Substitutions in a minibinder against a YkgJ family protein

The target is a YkgJ family cysteine cluster protein from the PVC group.

Target sequence: MCLRLSQEDAMDKNNDSTQTSKSLPWYKEGLRFQCTECGKCCTGSPGYVWITELEMQAVAKLLKMSLEMFKKKYTRQRENRYSLIEKKNFNNEYDCIFLKDKKCSIYQERPRQCRTFPWWKENLASEESWKAAAQYCEGIHEEAALVPYEKIEQQLHLNQNSLIQKS

Starting binder sequence: QDYEERLRAAARRLRRRGGFSLEEIERELQRLAQRMERIGRRFLPKMFARYFGALLEAMIRRVLREVQQQQQ

A model of the two together, with the target as the first chain:
């Protein structure tokens, strides 16, 4: 008879991993955020709204058009990735093509980049970084709902995995 | 894109080489951040566009505080 191998033996004495509590990030108590749909993240300086094939399919379905038509009308490619296009407005700012009357007209099917904002590694690097994002996002304020640490981490991982999977 | 870790790694390299003041380390981090900003803006998610520079400056300040604490 074999033994009690693997399952239990192998494992678990490594309870020490709990010292990760000293390595927990500065936002371990959660952060306050609730989107107000202010539109500020959809205008301003030129940039990219990266969108995956599955996300394009969802938006195309919402808009009741074929994927091919959607790609042609609303996207541009760069380095094997698709981005939504922009339009320069009267104030020399660049609006996402779906910004209408200061609101996102495809809010329900926003690409993951937009859906996971503000939970990006760069915004979460420090309190100072978070405050910088707060200057441009009305949803970051003291009266907003508390988003617990675990939910923040889930949003972070969604972005990293998606970007890694695209060669 | 772990911009802060790249800044921290650069600061560690300068510390290991020795002979750099905190001010000189800051200047090198600022130069690296300027390069990272130029490169990053070619792929920059739109929502960052208004405050990306401020984010990089915040990261530099945090790295410099770490360097200063290690010296003290």
């Amino acid at each position: 008879m074999c033994l009690r191998l693997s399952q239990e033996d192998a494992m678990d004495k490594n309870n020490d991993s709990t010292q990760t509590s000293k390595s927990l990030p500065w936002y371990k108590e959660g952060l306050r955020f609730q989107c107000t749909e202010c539109g500020k993240c959809c205008t301003g300086s030129p940039g990219y709204v990266w969108i995956t094939e599955l996300e394009m399919q969802a938006v195309a379905k919402l808009l009741k058009m074929s994927l091919e038509m959607f790609k042609k009308k609303y996207t541009r490619q760069r380095e094997n990735r698709y981005s939504l296009i922009e339009k320069k407005n009267f104030n020399n700012e660049y609006d996402c093509i779906f910004l209408k009357d200061k609101k996102c007209s495809i809010y329900q099917e926003r690409p993951r980049q937009c859906r996971t904002f503000p939970w990006w590694k760069e915004n979460l690097a420090s309190e100072e970084s978070w405050k910088a994002a707060a200057q441009y996002c009305e949803g970051i304020h003291e009266e907003a709902a508390l988003v617990p640490y675990e939910k923040i981490e889930q949003q972070l991982h969604l972005n990293q995995n998606s970007l890694i999977q695209k060669s | 894109q772990d911009y802060e870790e790249r800044l921290r790694a650069a600061a560690r390299r300068l510390r290991r080489r020795g002979g750099f003041s905190l001010e000189e380390i800051e200047r090198e981090l600022q130069r690296l951040a300027q390069r990272m900003e130029r490169i990053g803006r070619r792929f920059l998610p739109k929502m960052f566009a208004r405050y990306f520079g401020a984010l990089l400056e915040a990261m530099i300040r945090r790295v410099l505080r770490e360097v200063q604490q290690q010296q003290q």

All structures and outcomes here are computed predictions, not measurements, and real binding may differ.

Step 1. M47H makes predicted binding stronger than in the starting design. In the binder's loop, M47 lies against target C41, C114, F117 and W120. Histidine keeps these neighbors and also reaches target Q113 with a hydrogen bond, suggesting that this largely nonpolar site rewards a ring with a polar edge. H47 is carried forward.

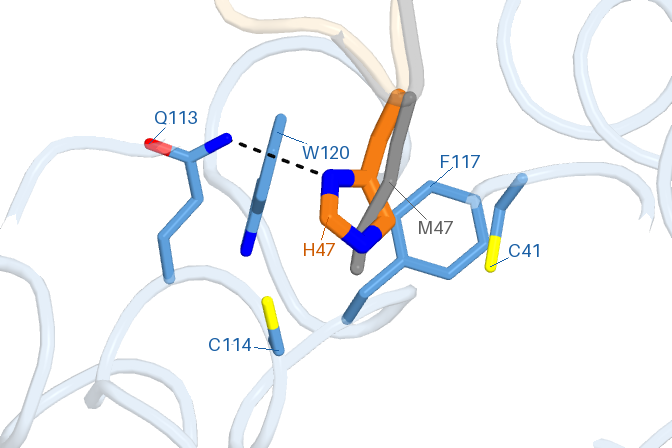
M47H with target C41, Q113, C114, F117 and W120, showing the old side chain in gray, the new in orange and target residues in blue. Throughout, dashed lines are the polar contacts of just the one model drawn; the discussion ignores those that don't recur across predictions.

Step 2. F43H, K46T and R65S together give a much poorer predicted binder than the best design so far. In the binder's loop, K46 forms a salt bridge with target E86 and hydrogen bonds to the S45 and Y94 backbones; threonine loses these but still bonds to Y48. Binder H43, in helix 2, gives up target W50 and R78 while gaining a hydrogen bond to E79, and S65, in helix 3, loses the salt bridge to target E128. The cost cannot be assigned to one substitution, and none is kept.

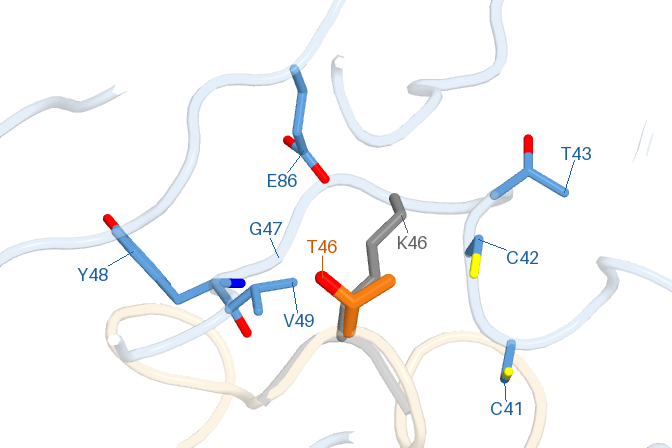
K46T with target C42, T43, G47, Y48, V49 and E86.

Step 3. With P45Y, predicted binding is far weaker. The binder's loop proline rests on target W120, whereas the tyrosine variant cannot be placed reliably. Added bulk or the loss of proline's backbone restraint could be responsible. P45 stays.

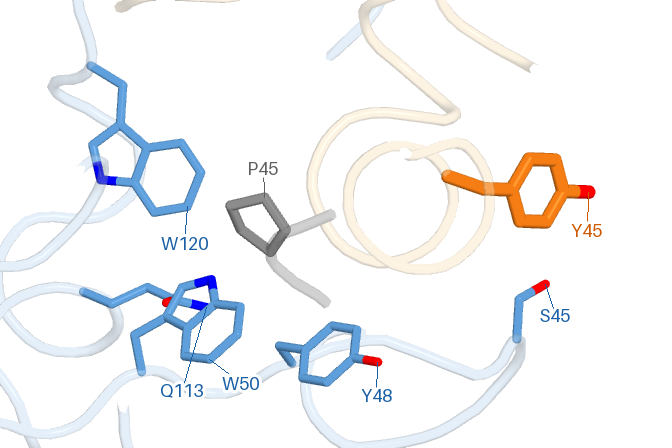
P45Y laid onto the earlier design's pose, near target Y48, W50, Q113 and W120.

Step 4. K46H yields a much poorer predicted binder, with no dependable bound arrangement. Lysine runs past target C42, T43, G47 and V49 and pairs with E86. Histidine, shorter and mostly uncharged, probably suits neither that path nor the acidic partner. K46 is retained.

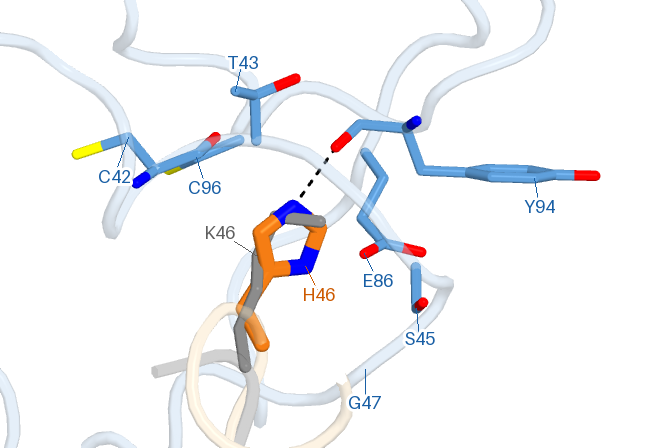
K46H among target C42, T43, S45, E86 and Y94.

Step 5. F48I, A49Q and M59K leave predicted binding about the same. In the binder's loop, I48 keeps target W120 but loses E122, while Q49 extends from target S45 to P46 and G47, hydrogen bonding to the P46 backbone. In helix 3, binder K59 leaves target E122 and only grazes A125. Gains and losses may cancel, or these positions may be tolerant. The best design so far is unchanged.

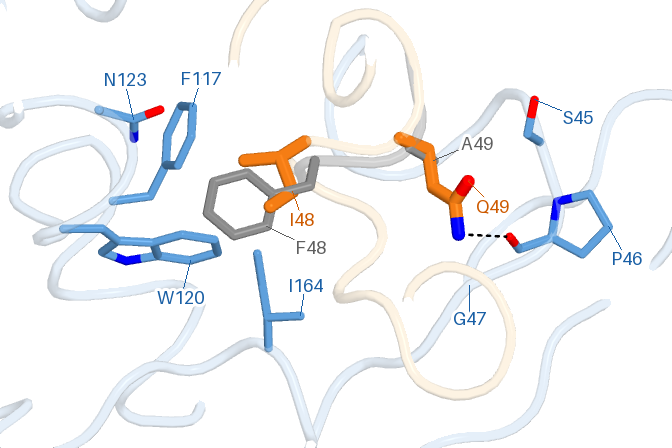
F48I and A49Q beside target S45, P46, G47 and W120.

Step 6. Predicted binding becomes far weaker with H47Y. Tyrosine still meets target C41 and F117 but loses C114, W120 and the hydrogen bond to Q113. Helix 3 also gives up contacts, from binder L55 to target E122 and from binder R62 to target A125. The larger ring seems not to fit as histidine does, and H47 stays.

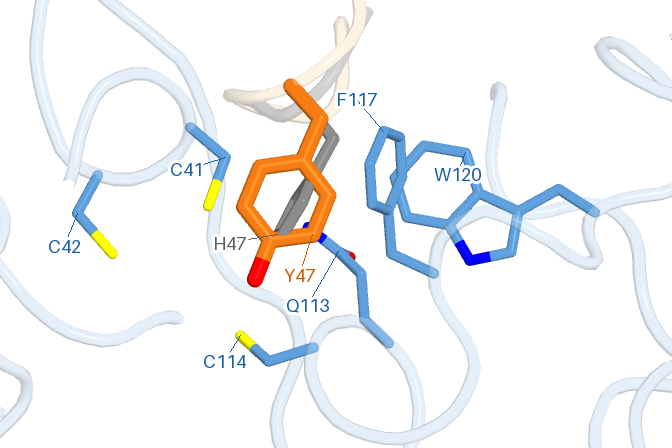
H47Y with target C41, Q113, C114, F117 and W120.

Step 7. Combining D2Y, K46Q and H47F produces a much poorer predicted binder whose placement is uncertain. The substitutions remove the charges that pair with target K121 and E86, along with the ring nitrogens available to bond with target Q113. Any of these losses could matter, and the set is dropped.

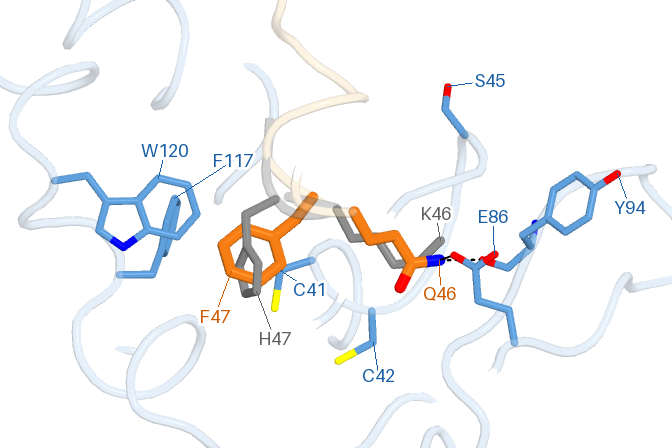
K46Q and H47F near target C41, S45, E86, F117 and W120.

Step 8. Y51N makes predicted binding much weaker. Binder Y51, in the loop, lies against target A132, A133 and Y136 and hydrogen bonds to N123. With asparagine, no trustworthy complex emerges. It can form hydrogen bonds but presumably lacks the reach and aromatic surface to cover this helical patch. Y51 is kept.

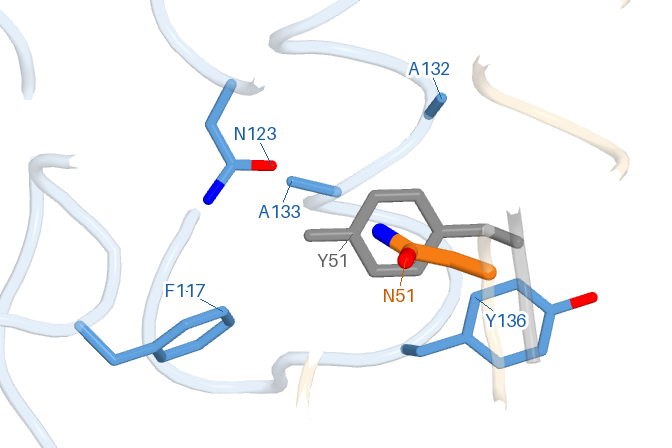
Y51N beside target N123, A132, A133 and Y136.

Step 9. After Q1E, predicted binding is essentially unchanged. Neither glutamine nor glutamate makes a lasting target contact from the binder's N-terminus, which fits the lack of effect. The substitution is not adopted.

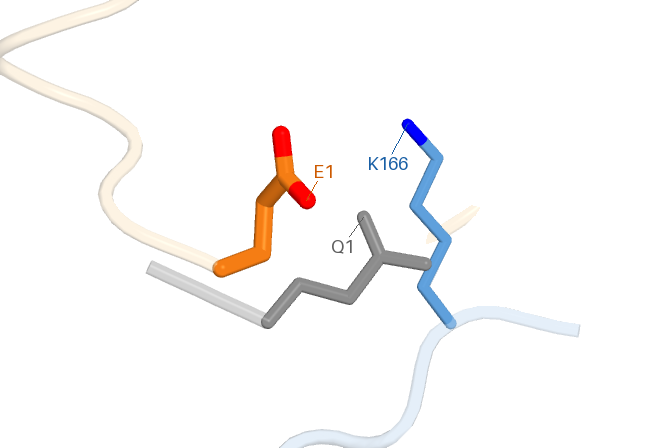
Q1E shown with target K166.

Step 10. P45A gives a far poorer predicted binder, without a reliable position on the target. Because small alanine fares badly just as large tyrosine does, bulk alone is an unlikely explanation. Proline probably shapes the loop as well as touching target W120, and it remains.

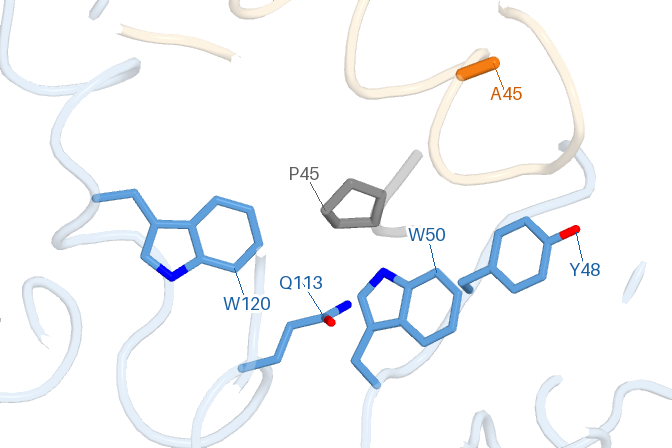
P45A laid onto the earlier design's pose, near target Y48, W50, Q113 and W120.

Step 11. With H47T, predicted binding is weaker. Threonine keeps target C41, F117 and W120 and hydrogen bonds to the C41 backbone, but no longer reaches Q113 or C114. Binder A49 also loses target S45. The penalty is milder than for tyrosine, suggesting that underfilling this site costs less than crowding it. Histidine is retained.

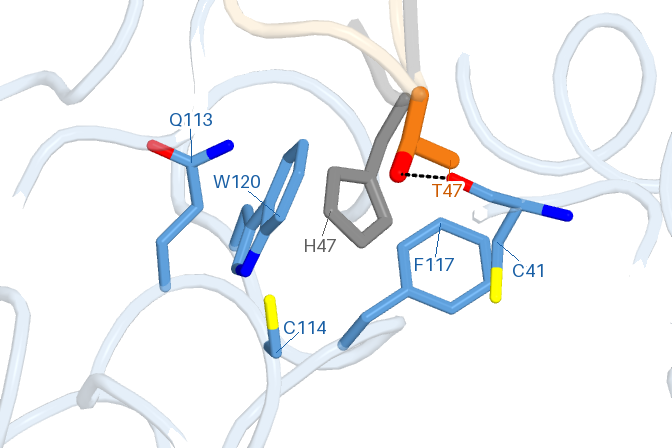
H47T among target C41, Q113, C114, F117 and W120.

Step 12. E4I, F43Y and K46G together make a better predicted binder. In helix 1, binder I4 settles against target A125, which glutamate only brushes. Binder Y43 keeps target W50 and adds a hydrogen bond to E79, though it leaves R78. G46 gives up lysine's contacts for a backbone hydrogen bond with target S45, and binder H47 trades target Q113 for a bond to the C41 backbone. Gains at positions 4 and 43 may outweigh the missing lysine, but the effects are not separated here. All three substitutions enter the best design so far.

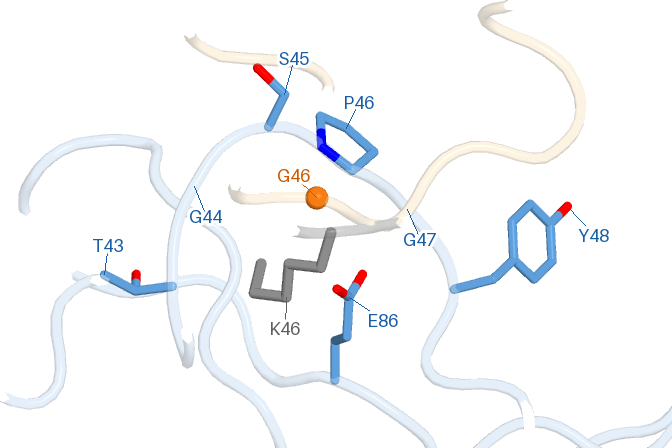
K46G with target T43, S45, G47, Y48 and E86.

Step 13. P45V leaves predicted binding far weaker. Valine keeps proline's contacts with target Q113 and W120 and adds S162, L163 and Q165 near the target's C-terminus. Meanwhile, binder Y43 loses both its packing and its backbone hydrogen bond with target W50. The loop appears to rearrange without proline, and the added contacts do not compensate. P45 stays.

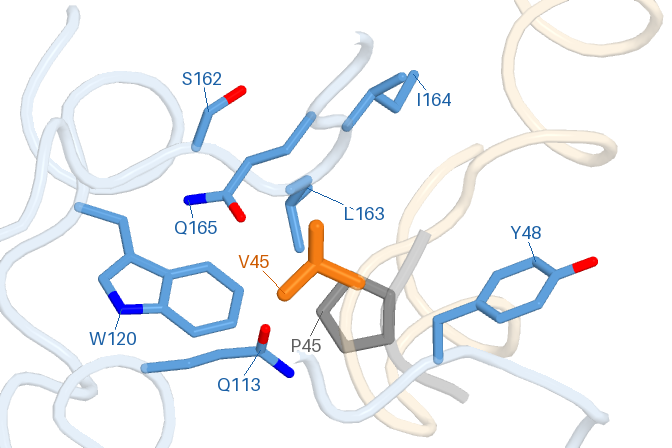
P45V beside target Q113, W120, S162, L163 and Q165.

Step 14. D2F results in a much poorer predicted binder. Near the binder's N-terminus, D2 lies against target K121 and forms a salt bridge with it, which phenylalanine cannot do. That loss is a plausible cause, although the variant's complex is too uncertain to confirm it. D2 is kept.

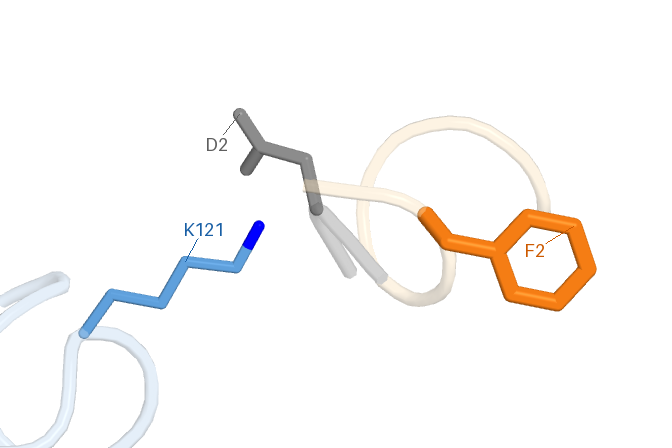
D2F shown with target K121.

Step 15. Under G46M, Y51L and R62K, predicted binding is much weaker, and no clear binding mode remains. Methionine adds an uncharged side chain near target E86, and leucine removes the hydroxyl available to target N123. In helix 3, lysine replaces an arginine that pairs with target E127 and E128. Step 8 makes the loss of Y51 a suspect, but the cause is not isolated. None is carried forward.

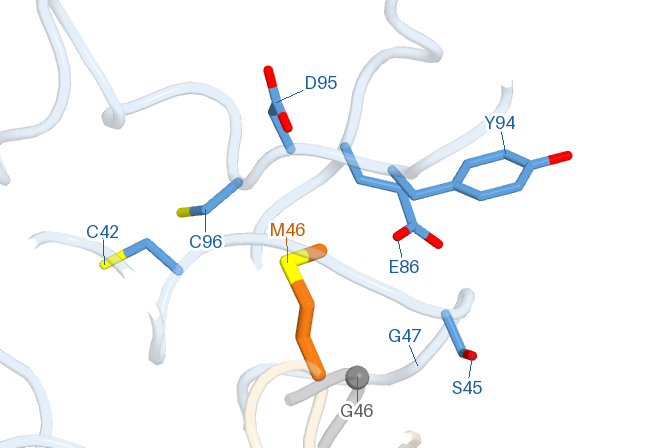
G46M near target C42, S45, G47, E86 and Y94.

Step 16. G46K makes predicted binding stronger. Where glycine offers only a backbone bond with target S45, lysine recovers the E86 salt bridge, hydrogen bonds to the S45, Y48 and Y94 backbones, and contact with C42, T43, G47 and V49. Lysine is kept. This comparison implies that the gain in step 12 comes from E4I, F43Y or both, despite the glycine.

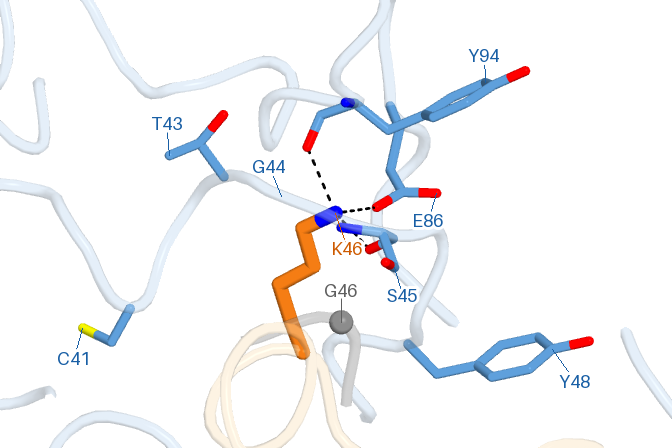
G46K among target T43, S45, Y48, E86 and Y94.

The best design overall carries E4I, F43Y and M47H and is a far better predicted binder than the start.

Final binder sequence: QDYIERLRAAARRLRRRGGFSLEEIERELQRLAQRMERIGRRYLPKHFARYFGALLEAMIRRVLREVQQQQQ

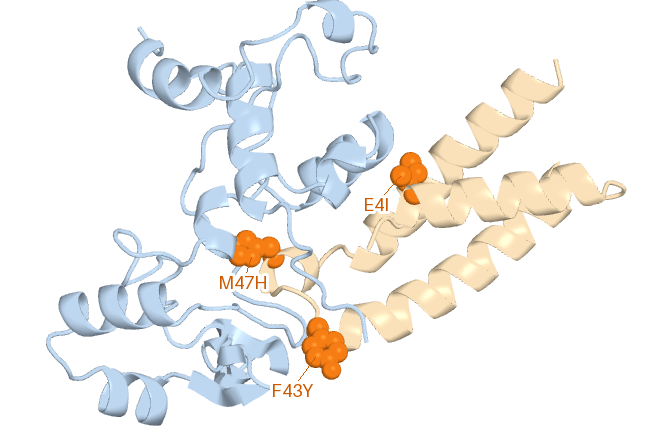
The whole final complex, with the target in pale blue, the binder in pale orange and side chains that differ from the start as orange spheres.

Against this target, the predictions favor an interface built on the binder's loop between helices 2 and 3. Position 45 needs proline, probably for backbone shape. Position 46 does best with lysine, whose length and charge suit target E86 and the nearby backbone. Position 47 prefers histidine, a compact polar ring that fits against target F117 and W120 while reaching Q113. Position 51 favors tyrosine, spanning target N123 and Y136.

Around the loop, the predictions favor aspartate at binder position 2, opposite target K121. They also favor nonpolar I4 against target A125 together with aromatic Y43 against target W50 and E79, a pair assessed only jointly. Binder R62 and R65 complement target E128, though neither is varied alone. Position 1 accepts glutamate, and positions 48, 49 and 59 tolerate the combined change tried.

The predictions argue against replacing P45, putting histidine at 46, moving to a larger ring or a short side chain at 47, shrinking Y51, or exchanging D2 for an aromatic residue. They also discourage seeking extra contacts with the target's C-terminus at the expense of the backbone bond to its W50.